Biochemist: The target is a lumazine-binding protein from Desulfatibacillum: MADNAQDLEMIKETVQNYFDGMYYGDVARLEKAFHAEAFLFGHFHGKFSHMPASGFFKMVASAPSLESKGEPFDMEILTIDVTGQVAAVKVRDVYMKMQFFDYLSLAKVDGEWKIVNKTYHHD

The starting nanobody, numbered sequentially, is: QVQLVESGGGSVQAGGSLRLSCVASGDTSKLKVMGWFRQAPGKEREGVAALNVRGGSTYYADSVKGRFTVSLDNAKNTVYLQMNSLKPEDTALYYCAADSYYLSLLASGDSWPYWGQGTQVTVSA

Predicted complex (target, then binder):
Amino acid sequence: MADNAQDLEMIKETVQNYFDGMYYGDVARLEKAFHAEAFLFGHFHGKFSHMPASGFFKMVASAPSLESKGEPFDMEILTIDVTGQVAAVKVRDVYMKMQFFDYLSLAKVDGEWKIVNKTYHHD
Amino acid sequence: QVQLVESGGGSVQAGGSLRLSCVASGDTSKLKVMGWFRQAPGKEREGVAALNVRGGSTYYADSVKGRFTVSLDNAKNTVYLQMNSLKPEDTALYYCAADSYYLSLLASGDSWPYWGQGTQVTVSA
């Protein structure tokens, strides 16, 4: 109970770093959120694509941030499911003017919750 | 430490209206979402309405859309639930909930850390 509540708050903080990394174009926050060996897989413009987390960080760094373009913050956690030292989190985020639904797999590594995988779909 | 206190519950006949209030106090500056859940006897607690404190985005359960309105008075740290066209199936204990992260109303009640004690709404036929 108490351990689950603490883990839940830590998971939410990790996901917040993911949201803020994207919104502010802040790679340091993304690096806090993702495990260094994390991978992203998903469907983009009708094609299956994939990249390591480092590739995602470079993509985020290469463009003006959502914040600098005056875009609204439009991101939220839809579900959180925690079992022991692993978790599944579904989120909705508006990025690149598209609405994404991400399934985030997290694991607790050395006392910290990290995103180890993201799968995604956009409308 | 955030405390939530609901008020405004009561009894009303079907078709009537009630307005619930939830005052947040304590360390409220970081709250990002406030919302309402309800639990009828013998049923699971369900989300009713929620509001993103920063952007003002709102979400409603399908069963209450068009009848209920959630709103926020930021200066008073108070969220309201205006309930119109009440039906007997709206009878429940209504809880205010809040979080310092951007949770959807779809998120399980177990994901929400701050809760009020509840206020009873009873709608008679």
């Amino acid at each position: 109970m108490a351990d689950n509540a603490q883990d839940l708050e830590m998971i939410k903080e990790t996901v917040q770093n993911y949201f803020d990394g994207m919104y502010y174009g802040d790679v340091a926050r993304l690096e806090k959120a993702f495990h260094a060996e994390a991978f992203l897989f998903g469907h983009f413009h009708g094609k299956f694509s994939h990249m390591p987390a480092s590739g995602f960080f470079k993509m985020v760094a290469s463009a003006p941030s959502l914040e600098s373009k005056g875009e609204p913050f439009d991101m939220e956690i839809l579900t959180i499911d925690v079992t022991g030292q692993v978790a599944a989190v579904k989120v909705r985020d508006v990025y690149m003017k598209m609405q994404f639904f991400d399934y985030l797999s997290l694991a607790k590594v050395d006392g910290e919750w990290k995103i180890v995988n993201k799968t995604y779909h956009h409308d | 430490q955030v405390q939530l206190v609901e008020s405004g519950g009561g009894s009303v006949q079907a078709g009537g209206s009630l307005r619930l209030s939830c005052v947040a106090s304590g360390d409220t500056s970081k709250l990002k979402v406030m919302g309402w859940f309800r639990q009828a006897p013998g049923k699971e607690r369900e989300g009713v309405a929620a509001l993103n404190v920063r952007g003002g985005s709102t979400y409603y359960a399908d069963s209450v859309k068009g009848r209920f309105t959630v709103s926020l008075d930021n200066a008073k740290n108070t969220v309201y639930l205006q309930m119109n066209s009440l039906k007997p199936e709206d009878t429940a204990l209504y809880y205010c909930a809040a979080d310092s992260y951007y949770l959807s109303l779809l998120a399980s009640g177990d994901s929400w850390p701050y809760w009020g004690q509840g206020t009873q709404v009873t709608v008679s036929a």

Structural biologist: All structures and effects on binding here are computed predictions, not measurements.

Biochemist: What does Asn52→Arg do in the nanobody's CDR2?

Structural biologist: Asn52 has no lasting contact with the target. Predicted affinity increases, making this candidate the parent. Arginine hydrogen-bonds to the backbone of the target's Phe73 and Met75, and its reach probably outweighs sitting near the target's like-charged Arg92.

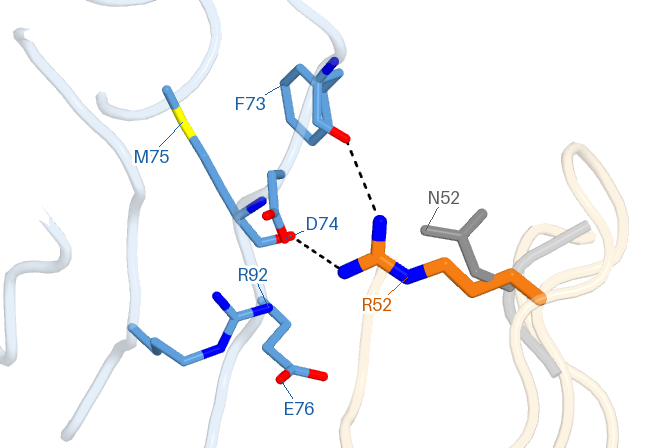
Asn52→Arg near target Phe73, Met75 and Arg92, with the old side chain gray, the new orange and target residues blue. The close-ups each come from a single predicted structure, whose polar contacts are dashed; the description keeps to bonds found in a majority of the models.

Biochemist: And Leu106→Asp, in CDR3?

Structural biologist: Leu106 only grazes the target's Leu78. The mutation is expected to hurt. Aspartate grazes it too, but the binder's Ala107 loses its backbone hydrogen bond to Leu78, suggesting a disturbed loop.

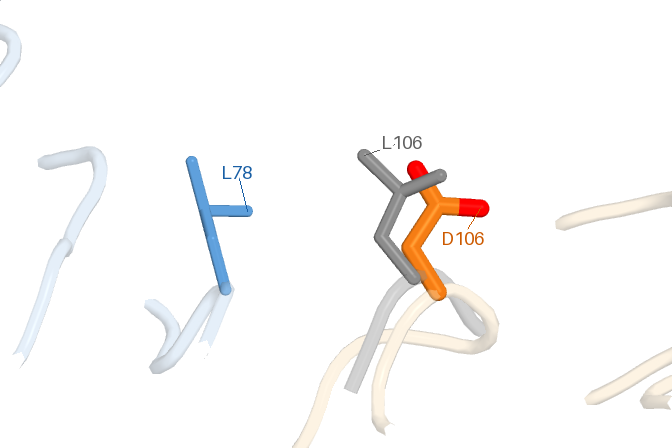
Leu106→Asp beside target Leu78.

Biochemist: What about Tyr101→Pro + Leu103→Phe + Asp110→Lys?

Structural biologist: Tyr101 lies against Lys12, Glu13 and Gln16 on a target helix, hydrogen-bonding to Glu13. Leu103 rests on Ile77 in a target strand, and Asp110 brushes the target's Leu8. Predicted binding is greatly reduced. No reliable complex emerges, and the three effects cannot be separated.

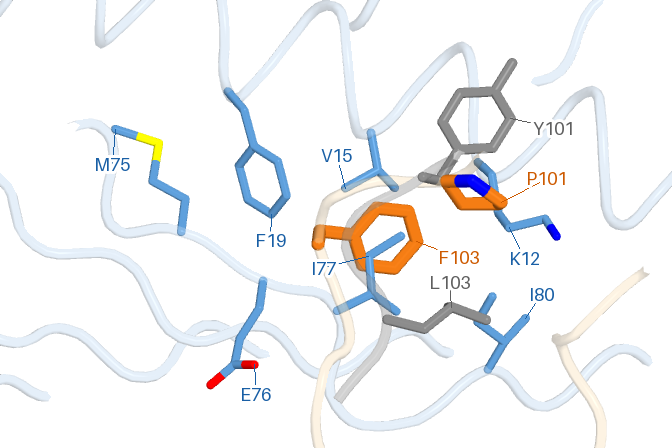
Tyr101→Pro and Leu103→Phe overlaid on the parent's pose, near target Lys12, Phe19 and Ile77.

Biochemist: How does Arg52→Ile fare?

Structural biologist: Arg52 supplies those hydrogen bonds to the target's Phe73 and Met75. This candidate is expected to be a much weaker binder, with no dependable pose. Isoleucine's side chain cannot donate hydrogen bonds, though the original asparagine managed without these, so its branched, greasy shape may also matter.

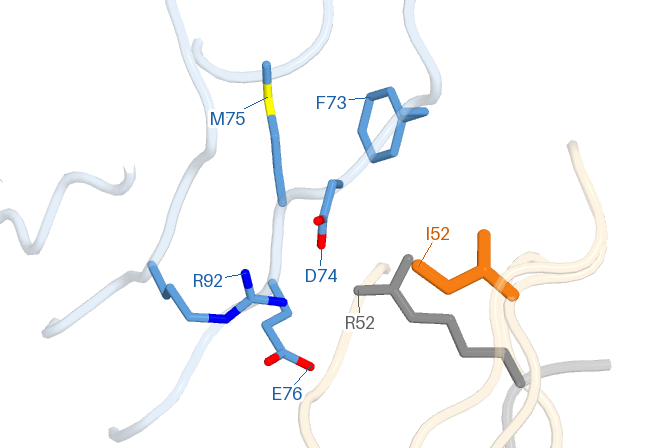
Arg52→Ile near target Phe73, Met75 and Glu76.

Biochemist: What happens with Tyr102→Val?

Structural biologist: Tyr102 sits against the target's Phe73 and Glu76, while its backbone pairs with Ile77. Predicted affinity decreases sharply, and the binder's placement becomes uncertain. A short, branched, nonpolar side chain may suit this partly polar site poorly.

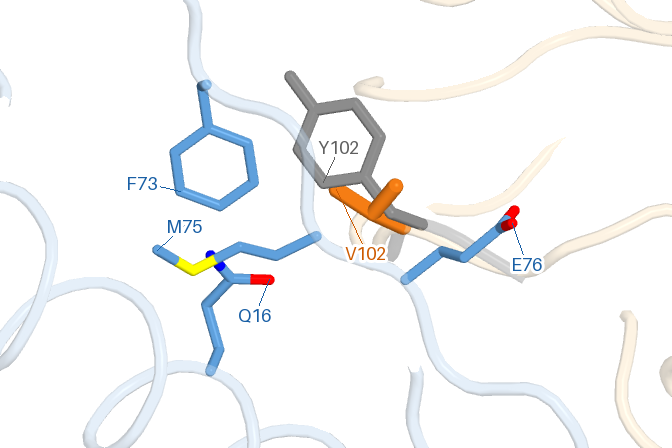
Tyr102→Val near target Gln16, Phe73 and Glu76.

Biochemist: And Tyr102→Gln?

Structural biologist: It replaces the same ring against the target's Phe73 and Glu76. By the model, the candidate is less likely to bind. Glutamine keeps the backbone pairing and touches target Phe19 and Phe73, but the binder's Arg52 loses both hydrogen bonds, which may explain the cost.

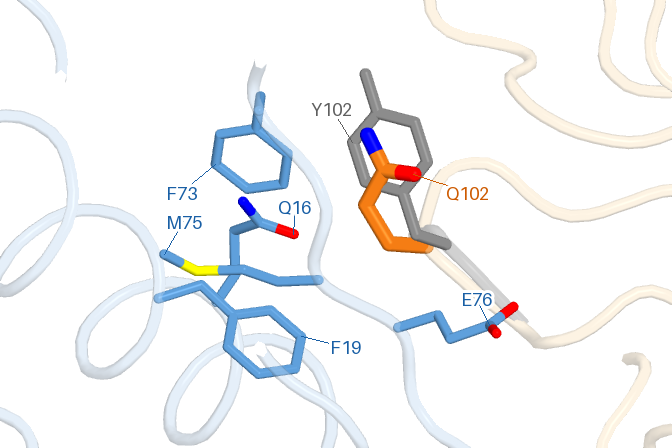
Tyr102→Gln near target Phe19, Phe73 and Met75.

Biochemist: What of Tyr101→Phe + Tyr102→Thr + Pro113→Ile?

Structural biologist: The tyrosines meet the target's helix and strand, while Pro113 skims its Glu9 and Lys12. The combination is expected to hurt badly, and no trustworthy pose results. Phenylalanine lacks tyrosine's hydroxyl and threonine branches like valine, but no single mutation can be blamed.

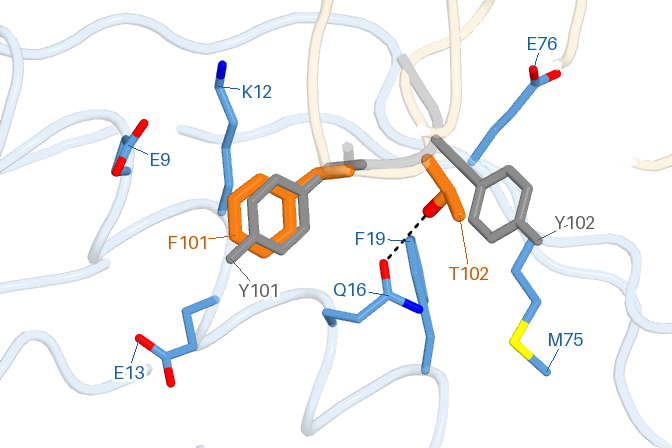
Tyr101→Phe and Tyr102→Thr near target Lys12, Glu13, Gln16 and Glu76.

Biochemist: What does Tyr101→Lys do?

Structural biologist: Tyr101 covers the target's Lys12, Glu13 and Gln16. Predicted binding is heavily reduced, leaving no credible pose. Lysine could in principle pair with Glu13, but it probably cannot replace the ring's broad surface, and it brings positive charge near Lys12.

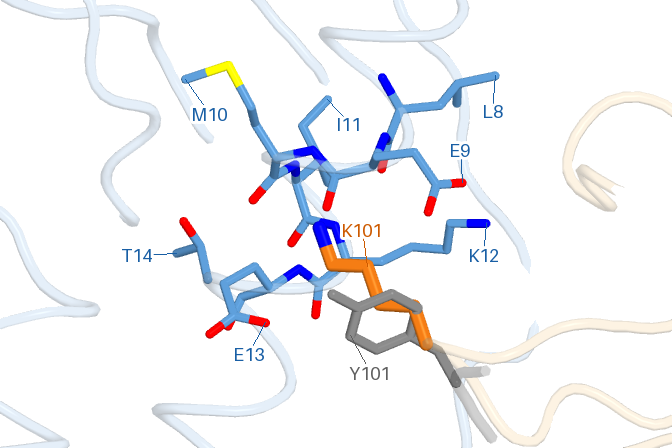
Tyr101→Lys overlaid on the parent's pose, near target Glu9, Lys12 and Glu13.

Biochemist: How about Ser111→Leu, also in CDR3?

Structural biologist: Ser111 makes only a backbone hydrogen bond to the target's Lys12. This candidate is expected to be a much stronger binder and becomes the parent. Leucine keeps that bond and nestles against target Leu8, Thr79 and Ile80. Covering this largely hydrophobic patch between helix and strand probably outweighs small losses elsewhere, including Arg52's bond to target Phe73.

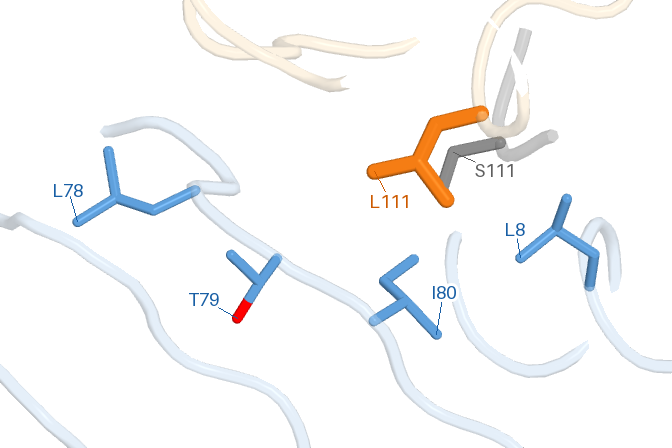
Ser111→Leu near target Leu8, Thr79 and Ile80.

Biochemist: And Ser104→Asn?

Structural biologist: Ser104 lies against the target's Glu76 and Leu78, pairing with Ile77 through its backbone. Predicted affinity decreases steeply. Asparagine keeps those contacts and hydrogen-bonds to Glu76, and the binder's Arg52 and Tyr59 gain polar contacts, while its Leu111 leaves target Thr79. The contacts do not readily explain so large a drop.

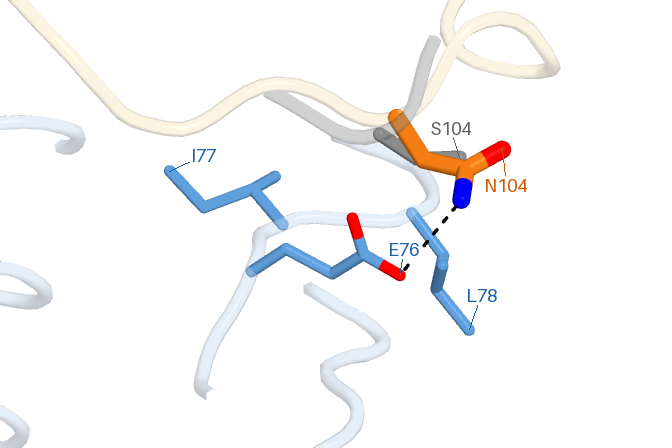
Ser104→Asn beside target Glu76, Ile77 and Leu78.

Biochemist: What comes of Leu105→Tyr?

Structural biologist: Leu105 has only marginal contact with the target's Glu76. The result is expected to be a weaker binder. Tyrosine finds no steady partner, and Arg52 regains its bond to target Phe73, so the contacts leave the decline unexplained.

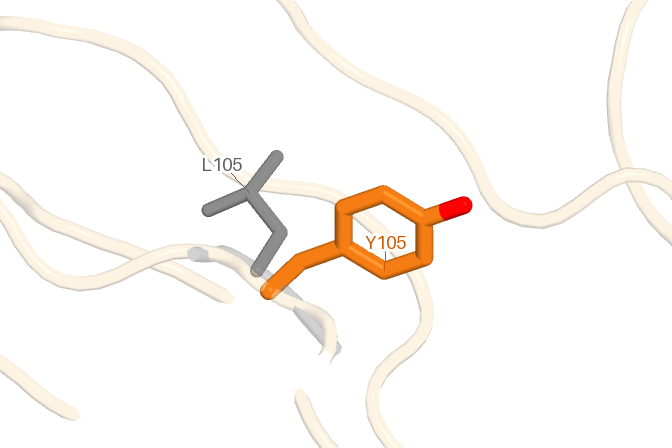
Leu105→Tyr, with no target residue close enough to draw.

Biochemist: What about Pro113→Gly?

Structural biologist: Pro113 just brushes the target's Lys12. Predicted binding is improved, and this becomes the parent. Glycine only skims target Glu9 and Lys12, and the binder's Asp99 ends up near the like-charged Glu9. Contacts do not explain the gain, though a freer backbone may let CDR3 settle.

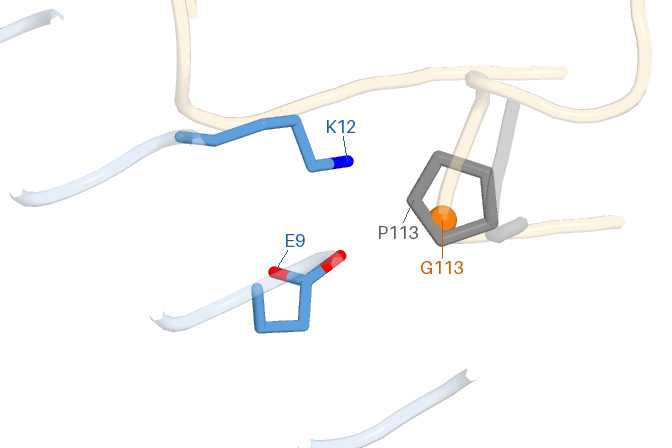
Pro113→Gly near target Glu9 and Lys12.

Biochemist: How does Asp99→Ser do in CDR3?

Structural biologist: Asp99 forms a salt bridge with the target's Lys12 while sitting near its Glu9. The mutation is expected to hurt. Serine makes no stable contact, although the binder's Tyr101 gains a hydrogen bond to Glu9. The salt bridge seems worth more than relief from the repulsion.

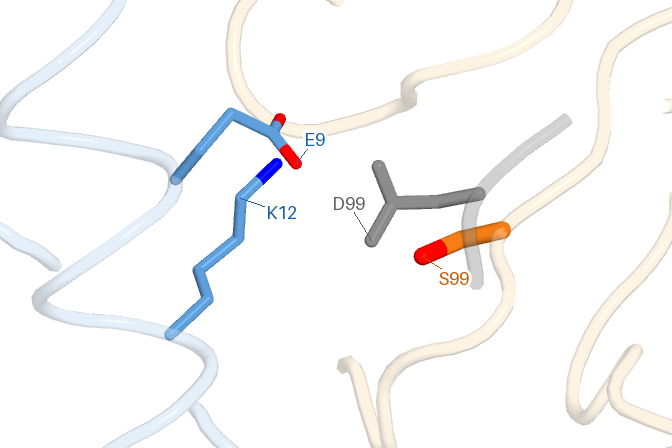
Asp99→Ser near target Glu9 and Lys12.

Biochemist: And Tyr102→Asp + Leu103→Pro + Gly113→Lys?

Structural biologist: Tyr102 now touches the target's Gln16 and Phe73 and pairs with Ile77, Leu103 leans on Ile77, and Gly113 skims the helix. The model makes this candidate far less likely to bind, without a reliable pose. Proline could distort the backbone pairing, but either new charge might contribute.

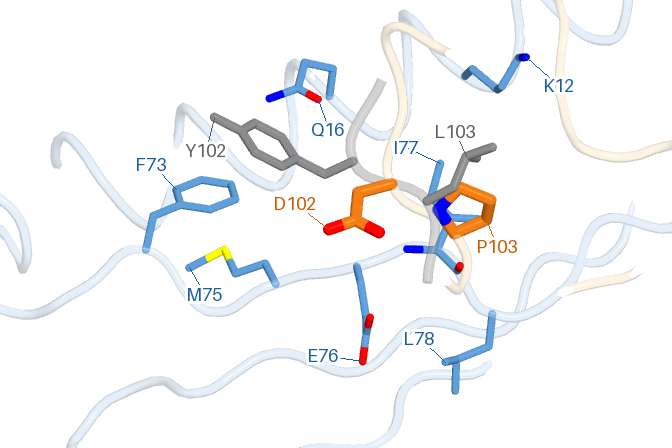
Tyr102→Asp and Leu103→Pro overlaid on the parent's pose, near target Gln16, Phe73 and Ile77.

Biochemist: What does Asp99→Asn do?

Structural biologist: Asp99 is the charged partner of the target's Lys12. Predicted affinity decreases greatly. Asparagine offers Lys12 only a hydrogen bond, and the binder's Tyr101 loses its bond to target Glu13. With both neutral replacements predicted to hurt, the charge probably matters.

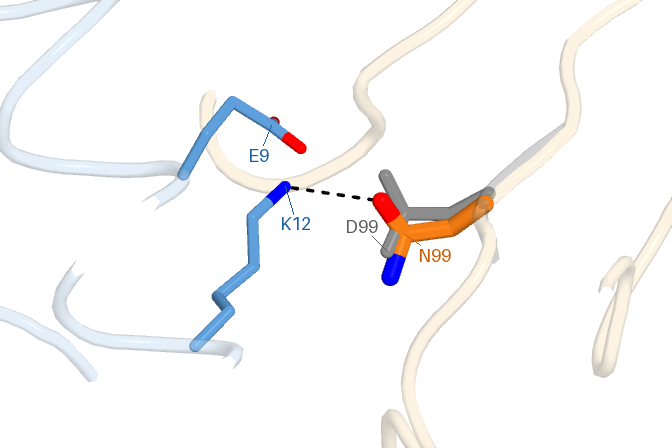
Asp99→Asn near target Glu9 and Lys12.

Biochemist: What about Leu103→Tyr?

Structural biologist: Leu103 rests against the target's Ile77. This is expected to be a far weaker binder, and no convincing complex forms. The space beside Ile77 may be too tight for an aromatic ring.

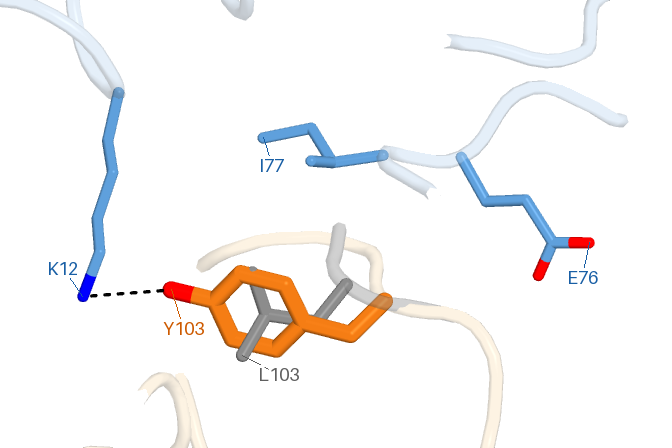
Leu103→Tyr near target Lys12, Glu76 and Ile77.

Biochemist: And Leu103→Phe + Ser104→Asn + Leu105→Phe?

Structural biologist: These residues run along the target strand, touching Ile77, Glu76 and Leu78, with Leu105 barely involved. Predicted binding is severely reduced and the pose is uncertain. Ser104→Asn alone was already predicted to be costly, and the rings may add crowding, but their shares are unknown.

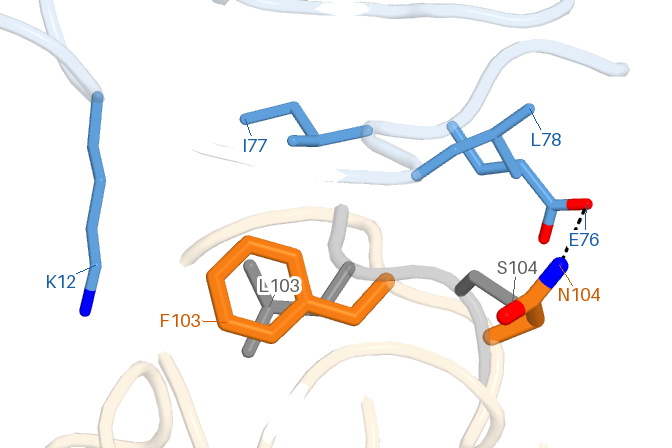
Leu103→Phe and Ser104→Asn near target Glu76, Ile77 and Leu78.

Biochemist: What happens with Gly55→Ser + Tyr102→Asn + Leu106→Arg?

Structural biologist: Gly55 in CDR2 and Leu106 have no lasting target contact here, while Tyr102 touches the target's Gln16 and Phe73 and pairs with Ile77. The combination is expected to help, and it is kept. Asn102 preserves the pairing, meets target Phe19 and Phe73, and hydrogen-bonds to Gln16 through both side chain and backbone. Ser55 and Arg106 find no steady partners. The new bonds are a plausible cause, but no candidate isolates Asn102.

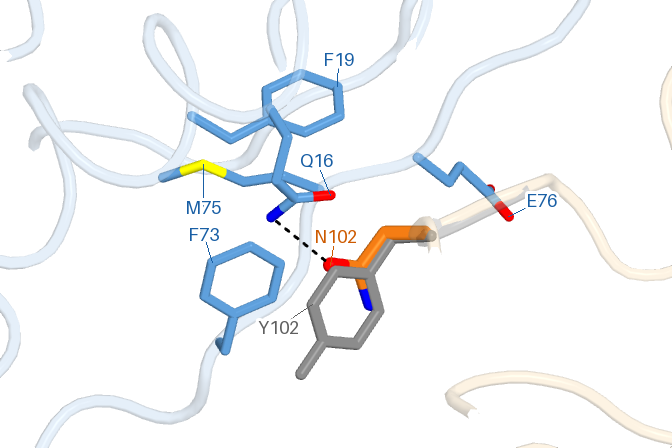
Tyr102→Asn near target Gln16, Phe19 and Phe73.

Biochemist: Which design comes out best overall?

Structural biologist: That last candidate, which carries Asn52→Arg + Gly55→Ser + Tyr102→Asn + Leu106→Arg + Ser111→Leu + Pro113→Gly. It has a confidently modelled interface and is expected to be a much stronger binder than the start. Its sequence is: QVQLVESGGGSVQAGGSLRLSCVASGDTSKLKVMGWFRQAPGKEREGVAALRVRSGSTYYADSVKGRFTVSLDNAKNTVYLQMNSLKPEDTALYYCAADSYNLSLRASGDLWGYWGQGTQVTVSA

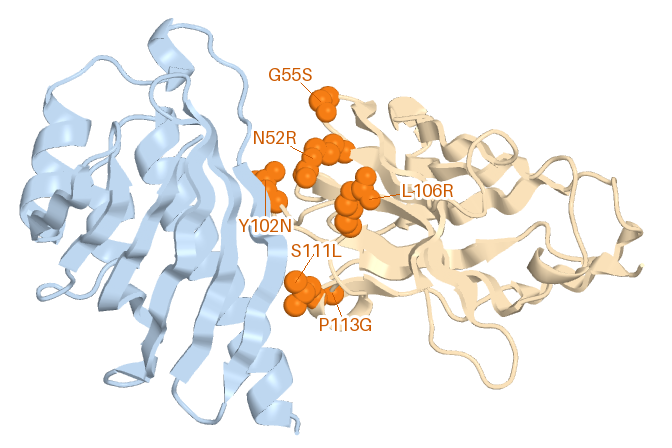
The final complex, with the target pale blue, the binder pale orange and side chains differing from the start as orange spheres.

Biochemist: So what does this target want from a binder?

Structural biologist: The predictions favor a CDR3 that pairs its backbone with the target's Ile77, through binder positions 102 and 104, while covering the neighboring helix. Along the strand they favor leucine at 103 and a small serine at 104. Against the helix, they favor aspartate at 99 for the target's Lys12 and tyrosine at 101 for its ring.

The largest predicted gain comes from hydrophobic leucine at 111, against target Leu8, Thr79 and Ile80. Glycine is preferred to proline at 113, as is arginine to asparagine at 52, where it finally forms a salt bridge with target Glu76. Position 102 accepts tyrosine or, at least alongside Ser55 and Arg106, an asparagine that bonds to target Gln16.

The predictions argue against neutralizing Asp99, enlarging 103 or 104, and placing isoleucine at 52, lysine at 101, or valine or glutamine at 102. Even the peripheral positions need care, since tyrosine at 105 and aspartate at 106 both reduce predicted binding.